The target was a flavodoxin domain-containing protein from Thermoplasmata.

Target sequence: MGRTAVIYATGMTKNTKKVAEYIARQIGADIFNLKEITMINTTEYDTIVFGTGIHAGKPYKQLVEYIEKNKDSLVQKRLFLFIECMYNGEKGDAQRDAVAEQLGIQKAVYFNKKADEMNEAGFPKAVDDFIAEL

Starting nanobody: EVQLLESGGGLVQPGGSLRLSCAASGRTISGLGLAWFRQAPGKERELVSEITDDGSTEYADSVKGRFTISRDNSKNTLYLQMNSLKPEDTAVYYCNAFPPFDIGGPEYWGQGTLVTVSS

A model of the two together, with the target as the first chain:
């Protein structure tokens, strides 16, 4: 069993950072903020959890650029994606699918701050479901 | 095509308030996502607040609790109420409209309105 890294880009809020930190604590992963560090040695990780927020249906450019620059090093790794977006239902599904296709990551989920069910830590219960798949 | 025109900027003292308006023409804003961005001198344009086509809102941490975004689709207008203004809020404020589910689709931008917060 290899190690896991959480690599995220955050935007105008700290929501993506908070979710990324929670996930990393729950699974014992190392965590990297792409606004602070862009050179991440992934040799020791066999699983990468990427995280991003959305504007105009687009993930943040720091994440897009990181994945493009490092695509060769990511080929044999288990890749997961979480997306912080403002939609639920069919609209949330559509944004998730579009971003997942753009980034080439099939195992993607989205979280919305207006979720109906929250866990004890104050995050959508879907975050715990996502963690269970990692 | 959407044309966007901002108004309501000006000079205010710290602690003051301004209300920005963004009048849209060319098509209804119904079904569009809308946002306010700002650009301070020497800095990159940054997202300040966003409102979805169904009315959900989000704010940058730096303005949360002080700024309120709203939309009135019947008047084809986006608003930003800015309270408790600080010198760091000084920037050109831009209205932004976009189709929320077409990543390759056009984004529309106004020409901006200047807000200066100075004592």
């Amino acid at each position: 069993m290899g190690r896991t890294a959480v690599i995220y880009a955050t935007g105008m809020t700290k929501n993506t950072k908070k979710v990324a930190e929670y996930i990393a604590r729950q699974i014992g992963a190392d965590i990297f903020n792409l606004k602070e560090i862009t050179m991440i040695n992934t040799t020791e990780y066999d699983t990468i959890v990427f995280g991003t927020g959305i504007h105009a249906g687009k993930p943040y450019k720091q994440l897009v650029e990181y994945i493009e620059k490092n695509k060769d090093s990511l080929v044999q790794k288990r890749l997961f994606l979480f997306i912080e977006c403002m939609y639920n239902g069919e609209k949330g599904d559509a944004q998730r699918d579009a971003v997942a296709e753009q980034l080439g990551i099939q195992k993607a989920v989205y979280f919305n701050k207006k979720a109906d069910e929250m866990n004890e830590a104050g995050f959508p219960k879907a975050v715990d479901d996502f963690i269970a798949e990692l | 095509e959407v044309q966007l025109l901002e108004s309501g900027g000006g000079l205010v003292q710290p602690g003051g308030s301004l209300r920005l308006s963004c009048a849209a023409s060319g098509r209804t804003i119904s079904g569009l996502g809308l946002a306010w961005f700002r650009q301070a001198p020497g800095k990159e344009r940054e997202l300040v607040s966003e409102i979805t086509d169904d009315g959900s809102t989000e704010y940058a941490d730096s303005v949360k609790g002080r700024f309120t975004i709203s939309r009135d689709n019947s008047k084809n207008t986006l608003y930003l109420q800015m309270n408790s203004l600080k010198p760091e809020d000084t920037a050109v404020y831009y209205c932004n409209a976009f189709p929320p589910f077409d990543i390759g689709g056009p984004e529309y931008w106004g020409q901006g309105t200047l807000v200066t917060v100075s004592s």

All structures and outcomes described here were predicted by a model, and none was measured.

The first mutant was p.Pro100Thr + p.Phe101Leu, in the binder's CDR3 loop. Both original residues touched target Tyr87 and Gln95, and Phe101 also reached target Lys91. Predicted binding was about the same, so the starting design remained the template, the best design so far. Thr100 retained target Tyr87 and Leu101 target Lys91, suggesting that the Gln95 contacts were dispensable in this setting.

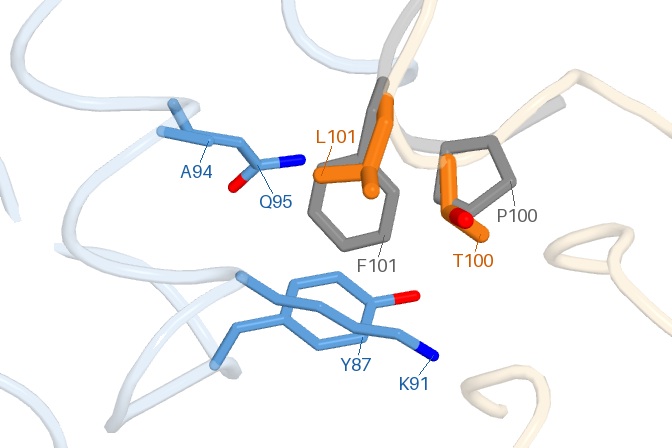
The p.Pro100Thr + p.Phe101Leu swaps, with old side chains gray, new ones orange, and target Tyr87, Lys91 and Gln95 blue. Here and below, any dashes link polar atoms that lie close in one sampled model; the text goes by what most predictions agree on, which may be fewer bonds.

In p.Tyr59Asp + p.Asn96Tyr, the CDR2 tyrosine had grazed target Met12 and Thr13, while the CDR3 asparagine had hydrogen-bonded to target His55. Predicted binding was stronger, and this mutant became the template. Asp59 stayed peripheral, but binder Tyr96 and Phe37 settled against target Ala56, and binder Glu50 moved its hydrogen bond from His55 to that alanine's backbone. A closer fit to this target loop may have helped.

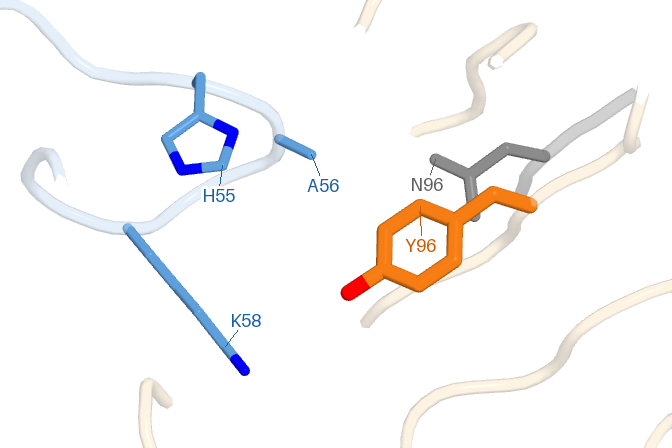
The p.Asn96Tyr swap beside target His55, Ala56 and Lys58.

Next came p.Glu58Leu + p.Pro100Gly + p.Phe101Leu. In CDR2, Glu58 had formed a hydrogen bond with target Thr13 and a salt bridge with Lys113, while the CDR3 pair faced target Tyr87 and Gln95. The mutant was predicted to bind far more weakly. Leu58 offered only nonpolar contact, Gly100 had no steady partner, and Leu101 lost target Ala94 and Gln95. Missing polar bonds and a looser loop were plausible causes.

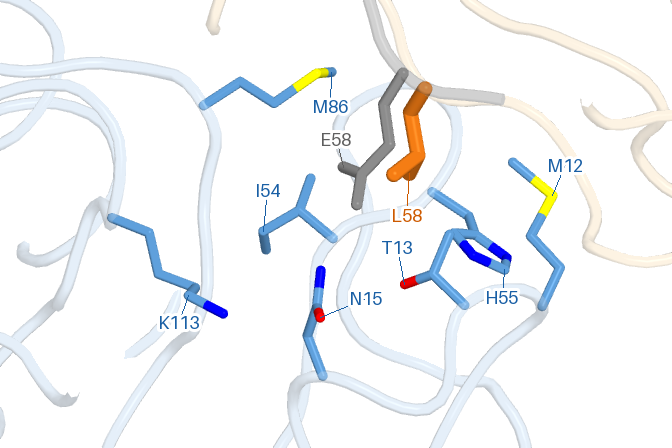
The p.Glu58Leu swap among target Thr13, Met86 and Lys113.

The mutant p.Glu58Tyr + p.Asp59Val + p.Ile103Asn replaced the same glutamate, its peripheral neighbor, and a CDR3 isoleucine resting on the target helix at Ala98, Val99 and Gln102. It was predicted to destabilize the complex greatly. Tyr58 made no salt bridge, Asn103 held only target Gln102, and the binder framework lost target Met12, so both ends of the interface probably suffered.

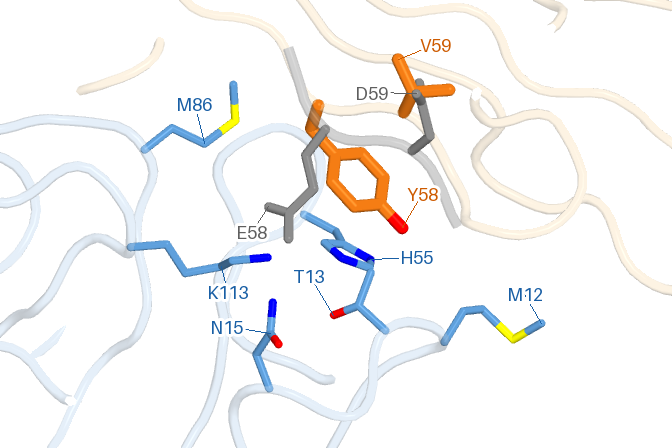
The p.Glu58Tyr + p.Asp59Val swaps near target Met12, Thr13, His55 and Met86.

Before p.Asp54Glu + p.Tyr96Ile + p.Ile103Pro, CDR2's Asp54 had paired with target Lys91, Tyr96 had touched target Ala56, and Ile103 had lain on the helix. The combination was predicted to boost binding and became the template. The longer Glu54 kept the salt bridge and added packing against target Tyr87 and Lys91, while Ile96 made little contact. Pro103 stayed on the helix, and its backbone and that of binder Gly105 bonded to target Lys58. Proline's rigidity may have favored this loop shape, although no swap was tested alone.

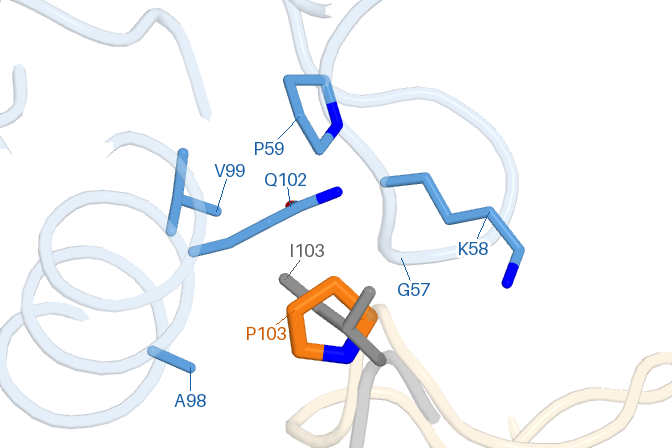
The p.Ile103Pro swap beside target Lys58, Ala98 and Gln102.

The CDR2 mutant p.Thr52Gly + p.Asp53Glu altered a threonine lying against target Met86 and Tyr87 and an aspartate bonded to target Tyr87 and Lys91. Predicted binding was much weaker. Glu53 preserved both polar interactions, but Gly52 scarcely reached the target, pointing to lost packing or added flexibility.

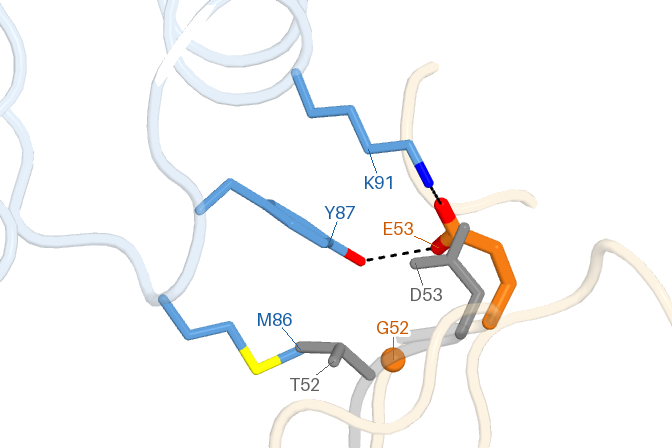
The p.Thr52Gly + p.Asp53Glu swaps with target Met86, Tyr87 and Lys91.

With p.Thr52Ser + p.Phe98Tyr + p.Phe101Trp, that threonine changed alongside two CDR3 rings, one on target Ala56 and Gly57, the other on target Tyr87, Lys91, Ala94 and Gln95. The swaps were predicted to be very damaging. Tyr98 kept its partners, but Ser52 lost target Met86 and Trp101 lost target Gln95. Even conservative changes apparently disturbed the fit.

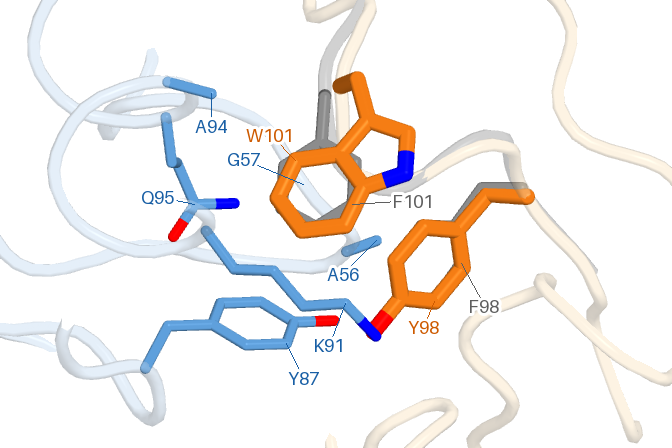
The p.Phe98Tyr + p.Phe101Trp swaps near target Ala56, Gly57, Tyr87 and Gln95.

In p.Thr52Met + p.Ser56Leu + p.Asp59His, Thr52 had sat on target Met86 and Tyr87, whereas the other two residues had only brushed the target. The mutant was predicted to bind more weakly. Met52 and Leu56 both covered that target pair, but binder Asp53 lost its hydrogen bond and salt bridge, perhaps displaced by the extra bulk.

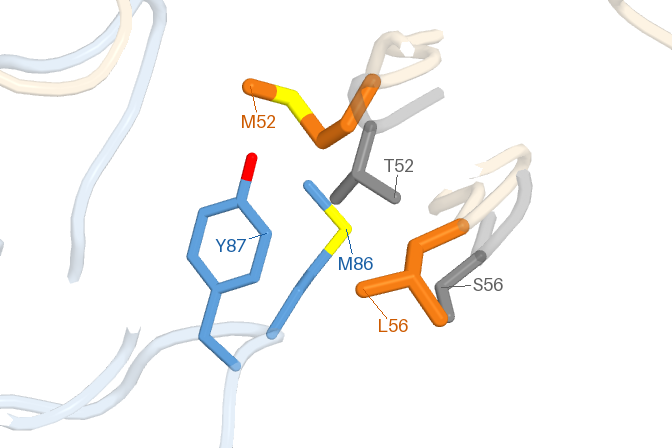
The p.Thr52Met + p.Ser56Leu swaps beside target Met86 and Tyr87.

The mutant p.Pro100Ser + p.Pro103Ala exchanged two prolines whose backbones bonded to target Gln95 and Lys58, respectively. This was predicted to diminish binding sharply. Ser100 gained a hydrogen bond to target Tyr87, but Ala103 touched only target Val99, giving up Lys58, Ala98 and Gln102. Reduced packing and a more mobile CDR3 probably outweighed the new bond.

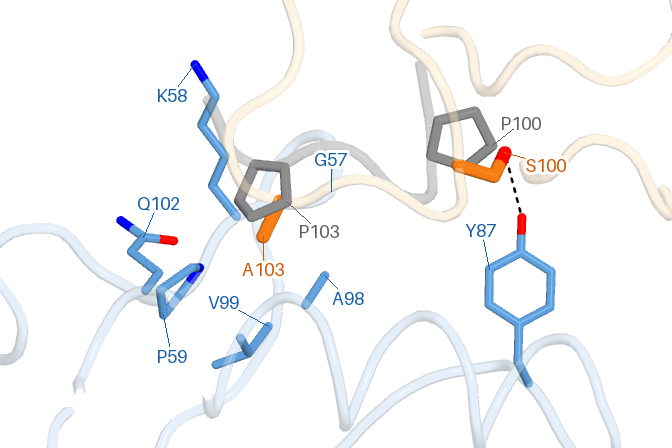
The p.Pro100Ser + p.Pro103Ala swaps with target Lys58, Tyr87 and Val99.

Then p.Asp53Tyr + p.Phe98Glu + p.Phe101Val replaced an acid paired with target Lys91 and the rings covering target Ala56 and Tyr87. Predicted binding was far weaker. The binder could not be placed reliably, so no new contacts could explain the result, though losing a salt bridge and two aromatic surfaces was a plausible cause.

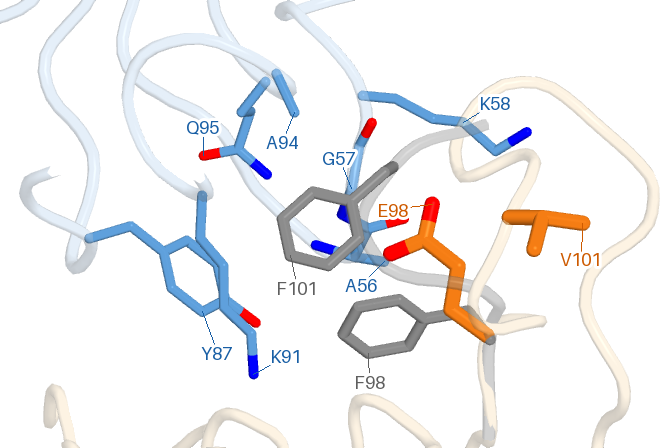
The p.Phe98Glu + p.Phe101Val swaps, overlaid on the template's pose, near target Ala56, Gly57, Tyr87 and Lys91.

For p.Ser56Tyr + p.Phe101Pro, the serine had skimmed target Met86 and the phenylalanine had spanned target Tyr87 and the adjoining helix. The pair was predicted to destabilize the complex. Tyr56 reached target Lys114, but Pro101 lost target Tyr87 and Lys91, and binder Pro100 lost its backbone bond. Proline seemed too compact to cover this patch.

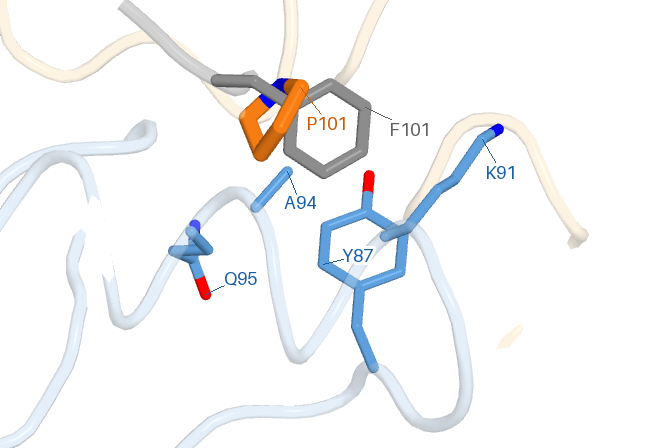
The p.Phe101Pro swap among target Tyr87, Lys91, Ala94 and Gln95.

In p.Glu58Phe + p.Ile96Met, the glutamate had bonded to target Thr13, Asn15 and Lys113, while the isoleucine hardly met target Ala56. Predicted binding was weaker. Met96 remained marginal, and Phe58 lay against target Met12, Thr13 and Met86, where a nonpolar ring presumably could not repay the lost polar bonds.

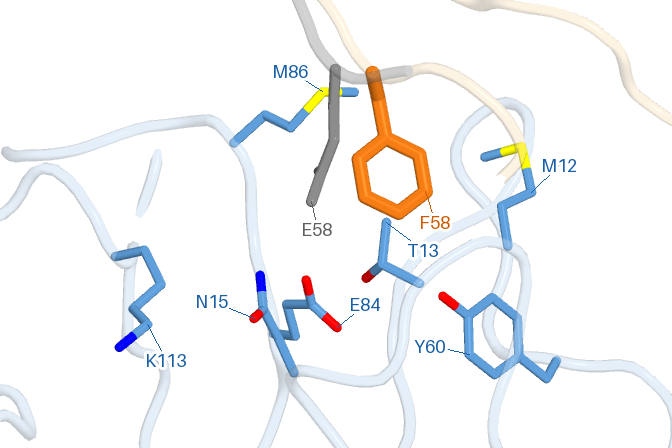
The p.Glu58Phe swap near target Thr13, Asn15, Met86 and Lys113.

The swaps p.Glu54Asp + p.Pro103Leu + p.Glu107Asp changed one partner of target Lys91 and two of target Lys58. They were predicted to diminish binding. Leu103 packed broadly and Asp107 formed a salt bridge with target Lys58, but Asp54 lost its own, and binder residues 100, 103 and 105 lost their backbone bonds. Those losses apparently counted for more.

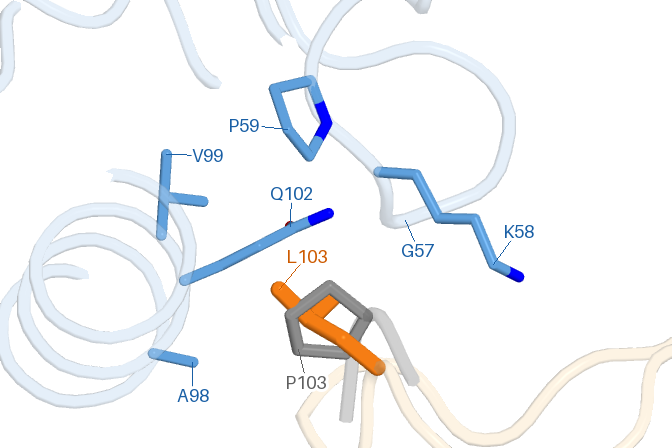
The p.Pro103Leu swap beside target Lys58, Ala98, Val99 and Gln102.

Before p.Asp53Met + p.Pro100Tyr, the aspartate had engaged target Tyr87 and Lys91, and the proline's backbone target Gln95. The mutant was predicted to bind much more weakly. Met53 made only glancing contact, and Tyr100 leaned on target Gly57, Tyr87 and Gln95 without the backbone bond. Added surface again seemed a poor substitute for polar interactions.

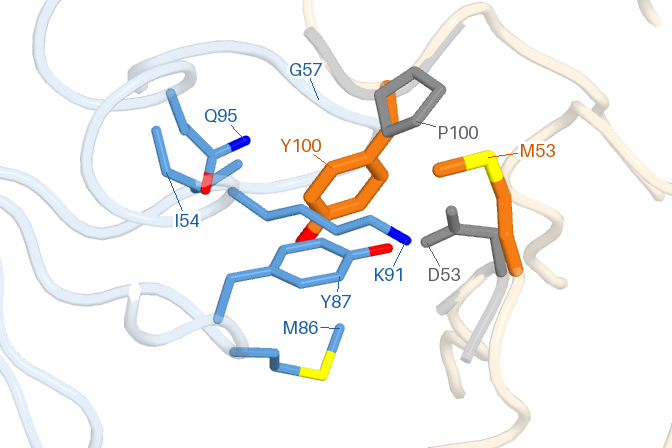
The p.Asp53Met + p.Pro100Tyr swaps with target Gly57, Tyr87, Lys91 and Gln95.

The mutant p.Phe98Arg + p.Gly105Ser replaced the ring on target Ala56 and Gly57 and a glycine bonded to target Lys58. It was predicted to be highly damaging. Arg98 bonded to the backbone of target Ala56 but approached the likewise positive target Lys58, which lost its bonds to the CDR3 backbone. Charge repulsion and reduced backbone freedom could both have contributed.

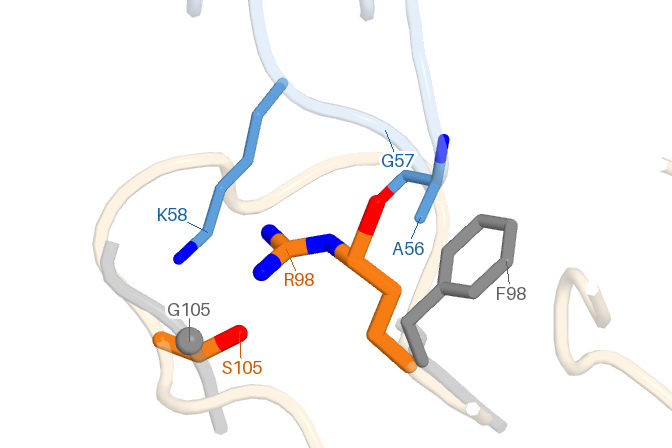
The p.Phe98Arg + p.Gly105Ser swaps near target Ala56, Gly57 and Lys58.

With p.Glu54Asp + p.Ile96Asn + p.Pro103Ile, residues facing target Lys91, Ala56 and Lys58, respectively, returned to their starting identities. Predicted binding was weaker. Asn96 regained its bond to target His55, but Asp54 made no salt bridge and Ile103 missed target Lys58. This suggested that the retained Asp59 could not alone account for the template's advantage.

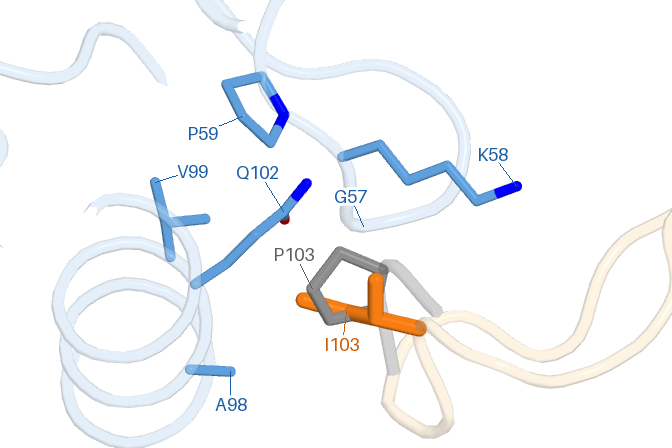
The p.Pro103Ile swap beside target Gly57, Lys58 and Ala98.

The best design was therefore the fifth mutant, carrying p.Asp54Glu + p.Tyr59Asp + p.Asn96Ile + p.Ile103Pro. It was predicted to bind far more tightly than the starting nanobody, through a confidently modelled interface.

Final sequence: EVQLLESGGGLVQPGGSLRLSCAASGRTISGLGLAWFRQAPGKERELVSEITDEGSTEDADSVKGRFTISRDNSKNTLYLQMNSLKPEDTAVYYCIAFPPFDPGGPEYWGQGTLVTVSS

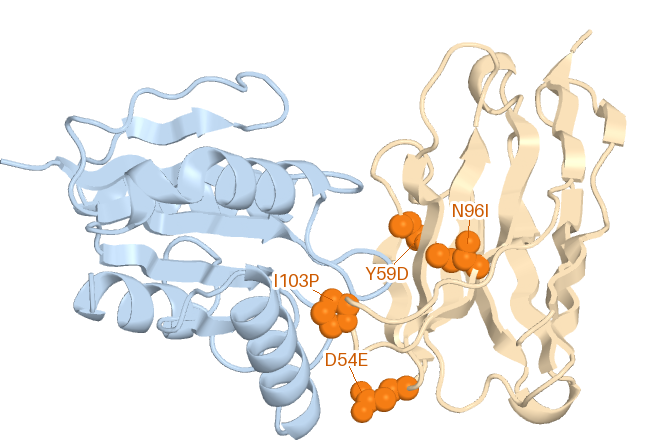
The final complex, with the target pale blue, the binder pale orange, and side chains differing from the start as orange spheres.

In the binder's CDR2, the predictions favored acids facing target lysines: Asp53 and Glu54 for Lys91, and Glu58 for Lys113 and the nearby target Thr13 and Asn15. They also favored the compact, branched Thr52 against target Met86 and Tyr87, while framework residues Leu47, Ala60 and Asp61 held target Met12.

In CDR3, they favored Phe98 over target Ala56 and Gly57, Phe101 between target Tyr87 and the helix, and Pro100, Pro103 and Gly105 presenting their backbones to target Gln95 and Lys58. Binder positions 59 and 96 ended with little direct contact. Designs fared worse when they traded interface acids for hydrophobic or aromatic residues, resized residue 52, placed positive charge near target Lys58, or disturbed the backbone bonds to it. Because every mutant combined swaps, these preferences for individual positions remained inferences.